Scientist: How does a nanobody grip a site that mixes acidic and amide side chains with a few hydrophobic ones, spread over a helix, a loop and a strand? The target is a putative copper/potassium-transporting ATPase from Cytophagales, possibly just one domain of it.

The target sequence is: MKTHTFEHTNIKCAACEEKIQGAFAQEARIDSFQVDLQHADRPLTVQTGDNMTTEEVSNLIYKAGYEAKPAKKGLFKKLFNK

The starting nanobody is: QVKLEESGGGSVQAGGSLRLSCAASGHTFSNKIMGWFRQVPGKEREGVARIYTGVGVTWYADSVRDRFTISQDNAKNTVYLQMNSLKLEDTAIYYCTLGNFVLRPGEEPERVWGQGTQVTVSS

Backbone model:
Amino acid sequence: MKTHTFEHTNIKCAACEEKIQGAFAQEARIDSFQVDLQHADRPLTVQTGDNMTTEEVSNLIYKAGYEAKPAKKGLFKKLFNK
Amino acid sequence: QVKLEESGGGSVQAGGSLRLSCAASGHTFSNKIMGWFRQVPGKEREGVARIYTGVGVTWYADSVRDRFTISQDNAKNTVYLQMNSLKLEDTAIYYCTLGNFVLRPGEEPERVWGQGTQVTVSS
């Protein structure tokens, strides 16, 4: 299992999160996700199988009408849960 | 604690049909990702079909699209996989799965797996 972290997103509300849910539900490699709507940057984490790249996750977000900035360096970053 | 009860497997001739069932117990049956993976021994599991319960959004692997249909009966906390036009390559152990698709703060990702049911397609 692989976790993709996006430090900044424009996923601003529950309705926006629902659109992401719908888009992600179409991709079997995605196991779960979390957006912290209470945080000003709306950070997002996505759990996938090992065969899915962060670029592929970003493309799904873009197709849903949103943007997400991947975490730089990809190292550990505690999940952005506030 | 969530438990999954799988049924409906068995043997069938190529071109035939089977219907798998997976009943979930121990929790409210809403806002889950449920579905089926299959595995041929010695190979990796592959996703077959899944459904986001309540909303009803479905997904199918290309190899089964238009032959398999996943559906839900929320009153029975059950999902079904209707498998039509079965082929020899559909022979596998089929596993029902359930997971929380949207994680709440502090939740860890996890997926519950059934015990598996054998589907055998012969010519």
């Amino acid at each position: 299992m692989k976790t993709h972290t996006f430090e900044h997103t424009n996923i601003k509300c529950a309705a926006c999160e629902e659109k992401i849910q719908g888009a992600f539900a179409q991709e079997a490699r995605i196991d779960s996700f979390q957006v912290d709507l209470q945080h000003a940057d709306r950070p997002l984490t996505v759990q996938t199988g090992d065969n899915m790249t962060t670029e592929e996750v970003s493309n799904l977000i873009y197709k849903a009408g949103y943007e997400a900035k991947p975490a730089k360096k990809g190292l550990f970053k505690k999940l952005f849960n506030k | 604690q969530v438990k999954l009860e799988e049924s409906g497997g068995g043997s069938v001739q190529a071109g035939g049909s089977l219907r798998l069932s997976c009943a979930a117990s121990g929790h409210t049956f809403s806002n889950k990702i449920m579905g089926w993976f299959r595995q041929v021994p010695g190979k990796e599991r592959e996703g077959v079909a899944r459904i986001y319960t309540g909303v009803g959004v479905t997904w199918y692997a290309d190899s089964v699209r238009d032959r398999f249909t996943i559906s839900q009966d929320n009153a029975k906390n059950t999902v079904y996989l209707q498998m039509n036009s079965l082929k020899l390559e559909d022979t596998a152990i089929y596993y029902c799965t359930l997971g929380n698709f949207v994680l709440r703060p502090g939740e860890e990702p996890e997926r519950v797996w059934g015990q598996g049911t054998q589907v055998t397609v012969s010519s």

Colleague: Polar groups give up water on binding, so they need partners in return. All the structures and binding outcomes here are computed, and none is measured. Numbering runs sequentially along each chain, not by an antibody scheme, and every change is in the binder.

Scientist: Does tyrosine 52 to leucine, with phenylalanine 101 to asparagine, raise, lower or preserve binding?

Colleague: It lowers predicted binding sharply. In the starting design, Tyr52 in CDR2 hydrogen-bonds to the target's Gln21. Phe101 in CDR3 lies against target Gln21, Phe24, Ala25, Ile30, Asp31 and Phe33. Leucine cannot make that hydrogen bond, and asparagine is small and polar for such a hydrophobic patch. The variant has no reliable docked position, so its own contacts are unknown.

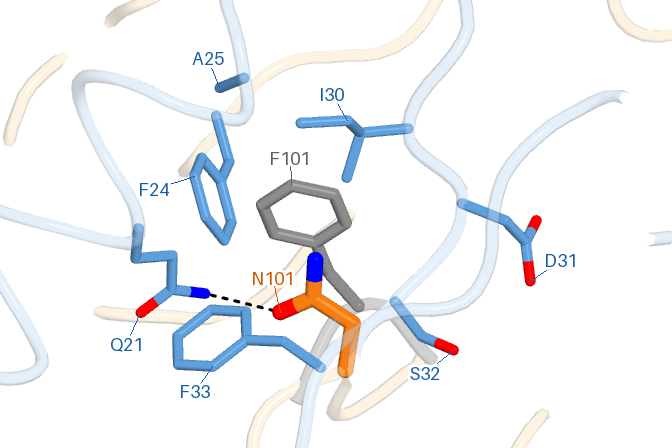
Phenylalanine 101 to asparagine near target Phe24, Ile30 and Phe33, with the old side chain gray, the new one orange and target residues blue. Each close-up shows one of several predicted models, with close polar atoms joined by dashes; a bond that most other predictions lack is treated as absent in the text.

Scientist: So if I introduce tryptophan 59 to isoleucine and phenylalanine 101 to valine, does binding go down?

Colleague: Yes, the prediction drops steeply, with no settled pose. Trp59 in CDR2 normally covers target Ala28. Both replacements stay hydrophobic but are smaller and branched, so they probably leave gaps where flat rings lay.

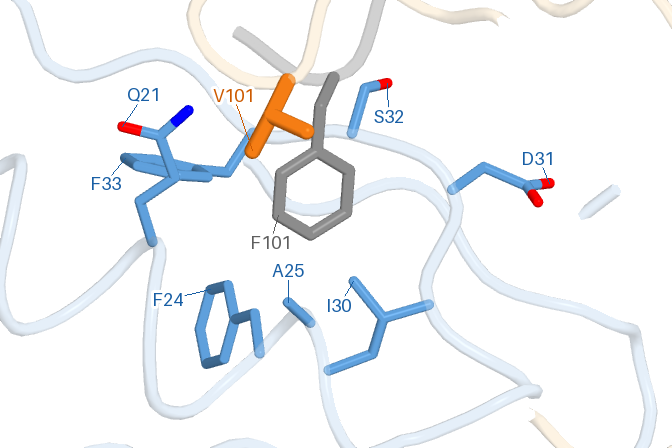
Phenylalanine 101 to valine beside target Phe24, Ala25 and Phe33.

Scientist: Which direction does binding move with asparagine 100 to glutamine plus arginine 104 to leucine?

Colleague: Downward in the model, and the docking becomes uncertain. Asn100 only grazes target Asp31 and Ser32, while Arg104 hydrogen-bonds to target Gln34 through backbone. Leucine could keep such a bond, so the contacts don't readily explain the loss.

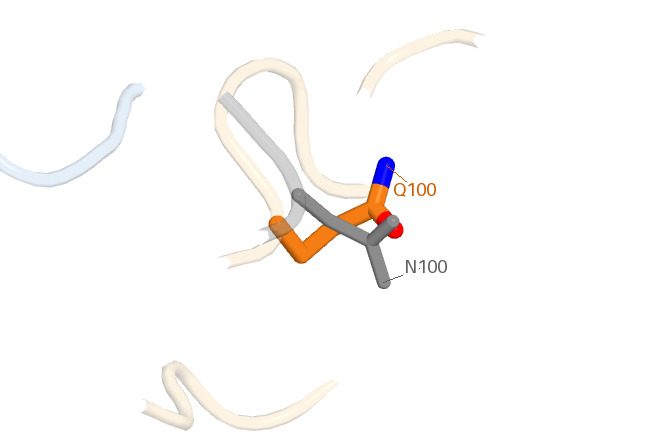
Asparagine 100 to glutamine, with no target residue close enough to draw.

Scientist: Might a variant with arginine 50 to glycine and proline 109 to glycine bind more poorly?

Colleague: Yes, much poorer binding is expected, without a dependable pose. Arg50 in CDR2 hydrogen-bonds to the backbone of target Ala25, Glu27 and Ile30, where the helix gives way to a loop. Pro109 rests on target Met1 and Gln47. Glycines remove both side chains and may also loosen the binder's backbone.

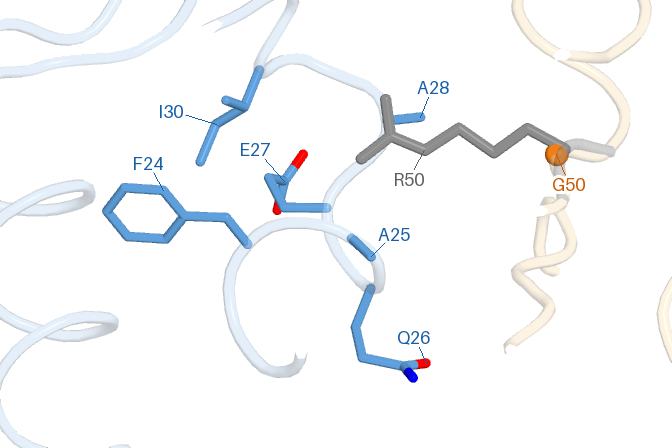
Arginine 50 to glycine, laid onto the earlier pose, near target Ala25, Glu27 and Ile30.

Scientist: Are threonine 58 to proline and phenylalanine 101 to tryptophan tolerated without loss of affinity?

Colleague: No, a great deal of predicted affinity is lost, along with any clear placement. Thr58 has no steady target contact, but proline could distort the strand bearing Trp59. Tryptophan may also be too bulky for the space Phe101 fills.

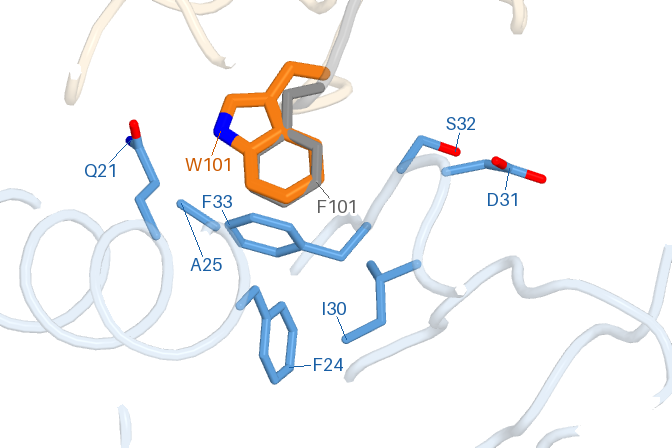
Phenylalanine 101 to tryptophan among target Phe24, Ile30 and Phe33.

Scientist: Pick the word for phenylalanine 101 to threonine with proline 109 to histidine: stronger or weaker?

Colleague: Weaker, by a wide computed margin, and the pose is unresolved. Threonine probably covers little of the patch around target Phe24, while histidine replaces the compact, rigid ring lying on target Met1 and Gln47.

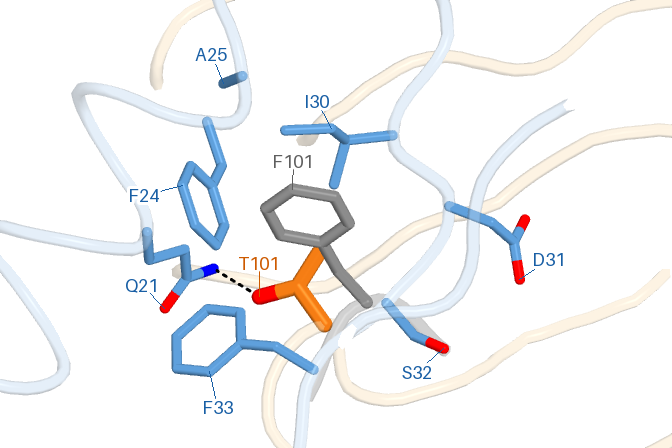
Phenylalanine 101 to threonine near target Phe24, Ala25 and Phe33.

Scientist: What does glycine 106 to tyrosine, with arginine 111 to asparagine, do to binding?

Colleague: It lowers it greatly in the prediction, leaving no trustworthy complex. Arg111 in CDR3 forms a salt bridge with target Asp31, which short, neutral asparagine cannot replace. Gly106 only brushes target Gln34, but tyrosine there might strain the loop.

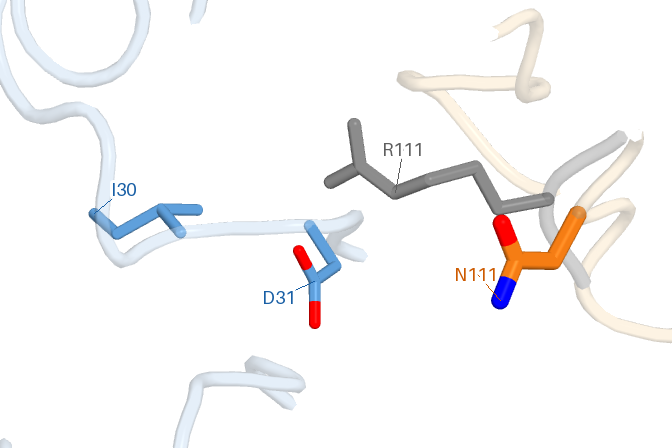
Arginine 111 to asparagine beside target Ile30 and Asp31.

Scientist: If I introduce arginine 50 to tyrosine and leucine 103 to threonine, does binding fall?

Colleague: Yes, modelled binding falls a long way, and no pose stands out. One tyrosine hydroxyl is unlikely to replace arginine's fan of hydrogen bonds. Leu103 lies along target Ser32, Phe33 and Gln34 and, like Phe101, pairs backbone to backbone with Phe33. Threonine could keep the pairing but offers less nonpolar surface.

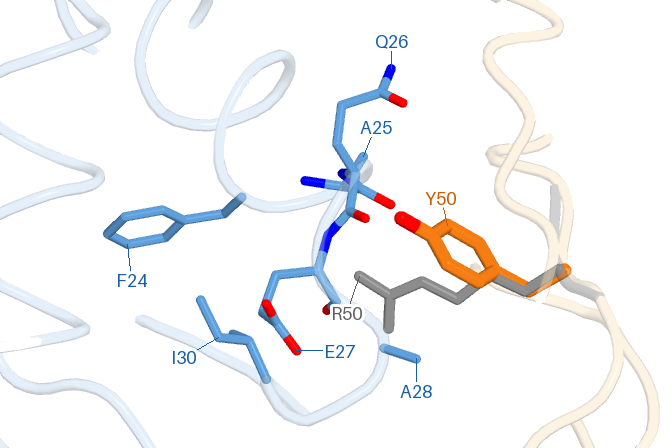
Arginine 50 to tyrosine, laid onto the earlier pose, near target Ala25, Glu27 and Ile30.

Scientist: Which way does binding move with tyrosine 52 to threonine and glycine 54 to lysine?

Colleague: Upward in the prediction, so this becomes the current lead. Gly54 had no steady contact, whereas Lys54 forms a salt bridge with Glu18 on the target's helix. Thr52 gives up the hydrogen bond to target Gln21 and just skims Ala25, and Arg104's bond to target Gln34 also goes. The new charge pair plausibly outweighs those losses, though neither change is seen alone.

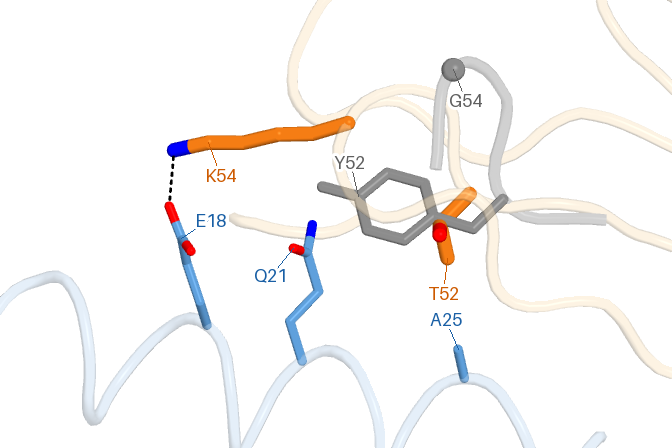
Tyrosine 52 to threonine and glycine 54 to lysine, with target Glu18, Gln21 and Ala25.

Scientist: On that lead, might lysine 54 to leucine with leucine 103 to glutamine weaken binding?

Colleague: Yes, far weaker binding is expected, with no secure docking. Leucine cannot form the salt bridge to target Glu18, and glutamine puts a polar amide where Leu103 lay along the target's strand. Either could be costly.

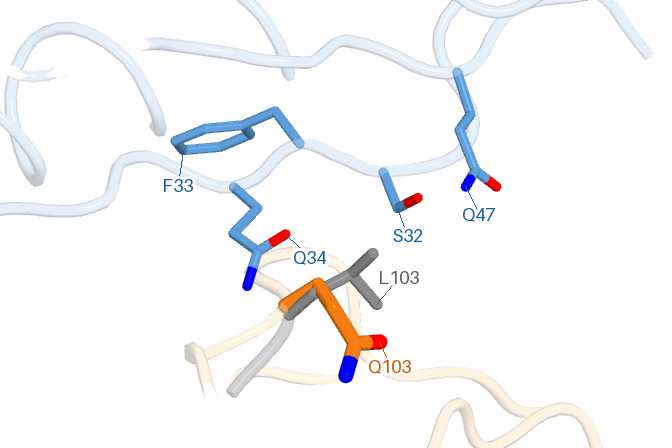
Leucine 103 to glutamine near target Ser32, Phe33 and Gln34.

Scientist: Is phenylalanine 101 to leucine, together with leucine 103 to methionine, tolerated?

Colleague: No, computed affinity falls heavily and the placement is unclear. Both residues flanking the backbone pairing with target Phe33 stay hydrophobic, which suggests that shape matters too. Leucine lacks the flat ring, and methionine is more flexible.

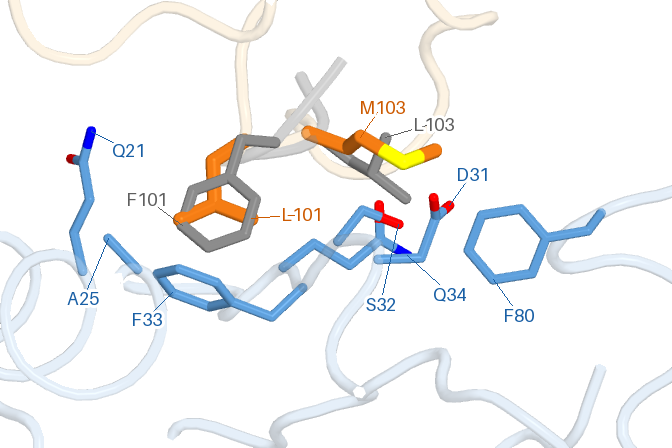
Phenylalanine 101 to leucine and leucine 103 to methionine, near target Ala25, Ser32, Phe33 and Gln34.

Scientist: Stronger or weaker for arginine 50 to threonine with phenylalanine 101 to tryptophan?

Colleague: Much weaker, the model says, and it finds no convincing pose. In the current lead, Arg50 also bonds to the backbone of target Phe24. Threonine is probably too short to reach that cluster, and tryptophan may crowd the neighboring patch.

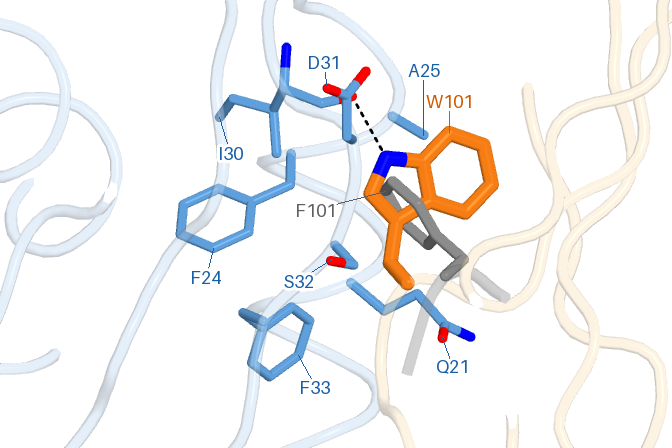
Phenylalanine 101 to tryptophan beside target Phe24, Ala25 and Ile30.

Scientist: Does phenylalanine 101 to tryptophan, paired with leucine 103 to lysine, raise, lower or preserve binding?

Colleague: It lowers predicted binding drastically, again without a firm pose. Lysine brings a charge to leucine's place along target Ser32 to Gln34. Tryptophan has now fared badly with different partners, which casts suspicion on its bulk without isolating it.

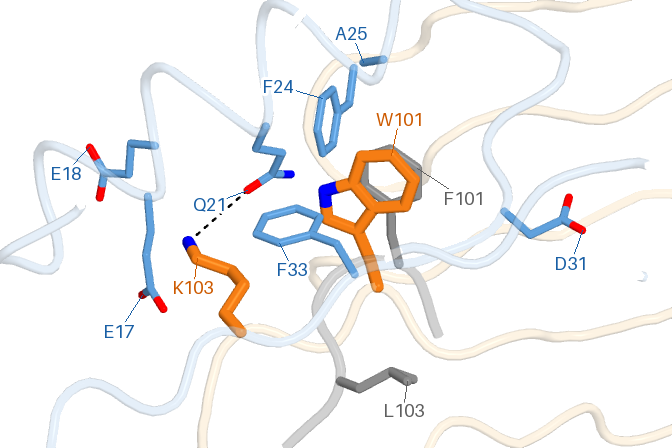
Phenylalanine 101 to tryptophan and leucine 103 to lysine, with target Glu17, Glu18, Phe24 and Phe33.

Scientist: And if I introduce phenylalanine 101 to histidine and valine 102 to proline, does binding go down?

Colleague: Yes, it plunges in the prediction, and the docking is indeterminate. Histidine is a smaller, more polar ring. Val102 touches target Gln21 and Phe33, and proline there could bend the stretch that pairs with the target's backbone.

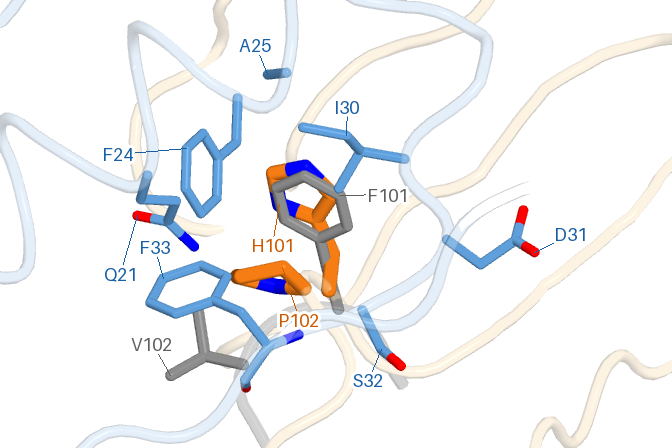
Phenylalanine 101 to histidine and valine 102 to proline, laid onto the earlier pose, near target Gln21, Phe24 and Phe33.

Scientist: Where does binding go with valine 55 to leucine and proline 105 to arginine?

Colleague: Upward, as computed, and both changes join the current lead. Val55 touched target Gln21, and the longer Leu55 reaches Glu18 as well. Arg105, like the proline, only grazes target Gln34 in this model. Wider coverage of the helix may help, as may positive charge near an acidic surface.

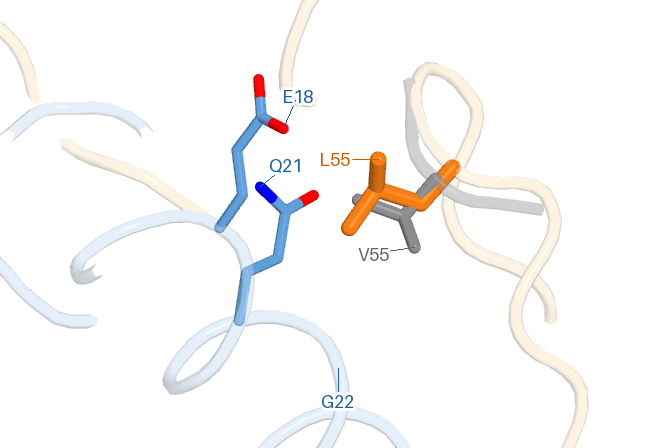
Valine 55 to leucine beside target Glu18, Gln21 and Gly22.

Scientist: Might tryptophan 59 to threonine with phenylalanine 101 to serine bind more poorly?

Colleague: Yes, far poorer binding is expected, with no stable placement. In this lead, Trp59 lies on target Gln26 and Ala28 and hydrogen-bonds to Gln26's backbone. Small hydroxyl side chains probably leave both that spot and the Phe101 patch uncovered.

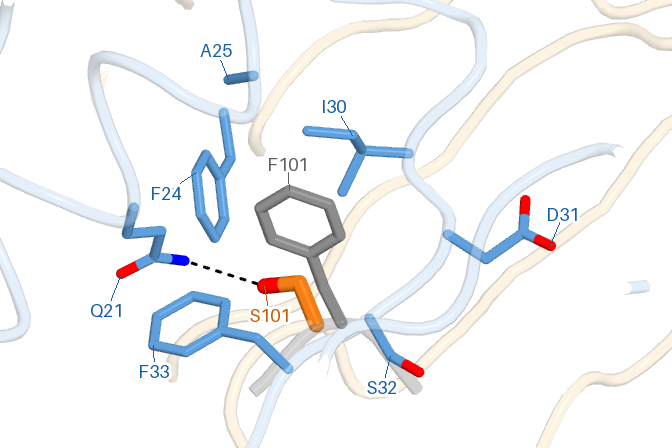
Phenylalanine 101 to serine near target Phe24, Ile30 and Phe33.

Scientist: Are lysine 32 to aspartate and threonine 52 to tyrosine tolerated without loss of affinity?

Colleague: Yes, and predicted affinity even improves, making this the current lead. The restored Tyr52 hydrogen-bonds to target Gln21 and lies against Gln21 and Ala25, which threonine only skimmed. Lys54 gains a bond to Gln21 and Val57 reaches target Gln26, while Arg50, Trp59 and Pro109 each shed some packing. Position 32, in CDR1, has no steady contact either way, so tyrosine is the likelier contributor, though that is an inference.

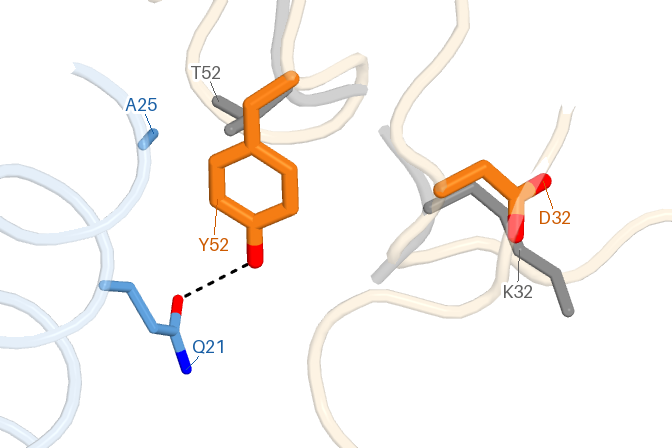
Threonine 52 to tyrosine and lysine 32 to aspartate, with target Gln21 and Ala25.

Scientist: Stronger or weaker for glutamate 108 to lysine with glutamate 110 to tyrosine?

Colleague: Weaker in the prediction. Neither CDR3 position contacts the target steadily, before or after. Yet Lys54 loses its bond to target Gln21, Leu55 leaves target Glu18, and Phe101 leaves target Ser32. The effect seems indirect, perhaps through loop shape.

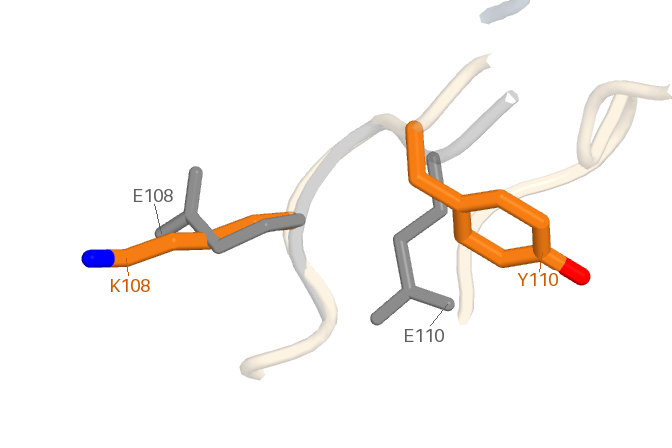
Glutamate 108 to lysine and glutamate 110 to tyrosine, with no target residue near enough to draw.

Scientist: Does arginine 50 to asparagine, with leucine 55 to phenylalanine, raise, lower or preserve binding?

Colleague: It lowers modelled binding severely, and the pose is lost. Asparagine can donate hydrogen bonds but probably lacks the reach to replace Arg50's bonds to the target backbone. Phenylalanine may also fit poorly where Leu55 meets target Glu18.

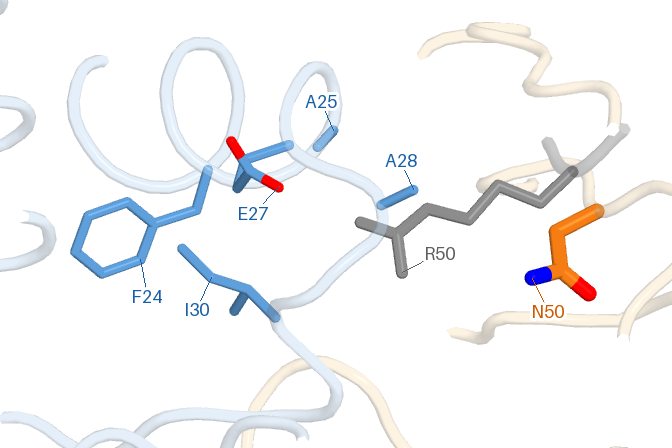
Arginine 50 to asparagine near target Phe24, Ala25, Glu27 and Ile30.

Scientist: Which design comes out best overall?

Colleague: The one carrying lysine 32 to aspartate, glycine 54 to lysine, valine 55 to leucine and proline 105 to arginine, with Tyr52 back in place. It is predicted to bind far better than the start, with a confident interface. In its model, Arg105 forms a salt bridge with target Asp36 and a hydrogen bond with Gln38, while Lys54 bonds to target Gln21 rather than Glu18.

Its sequence is: QVKLEESGGGSVQAGGSLRLSCAASGHTFSNDIMGWFRQVPGKEREGVARIYTKLGVTWYADSVRDRFTISQDNAKNTVYLQMNSLKLEDTAIYYCTLGNFVLRRGEEPERVWGQGTQVTVSS

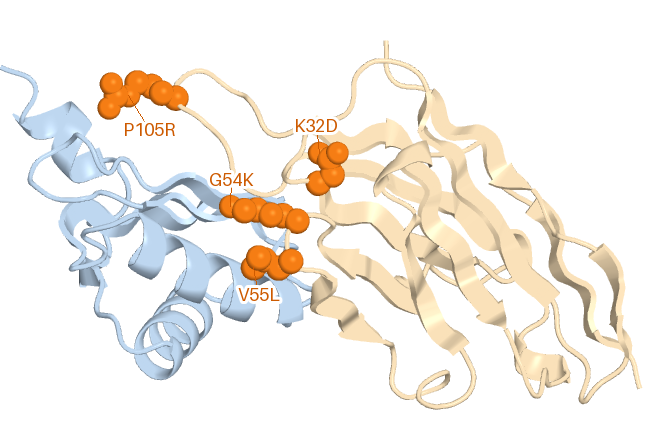
The whole final complex, with the target pale blue, the binder pale orange and side chains that differ from the start as orange spheres.

Scientist: So what does this target want from a binder?

Colleague: The predictions favor phenylalanine at 101 against the target's Phe24 and Phe33, followed by Val102 and Leu103, with CDR3 backbone paired to the target's strand. They favor arginine at 50, long enough to bond several target backbone groups, and tryptophan at 59 over target Ala28. Along the target's helix, they favor Tyr52 and Lys54 bonding to Gln21 and Leu55 covering Glu18. Arginines at 105 and 111 meet the target's Asp36 and Asp31.

They argue against resizing the ring at 101, replacing Arg50, putting polar side chains at 103, or assuming that CDR3 residues without contacts are free to change. Since the changes come in pairs, each single preference remains an inference, but the predicted gains all leave that core intact and alter its edges.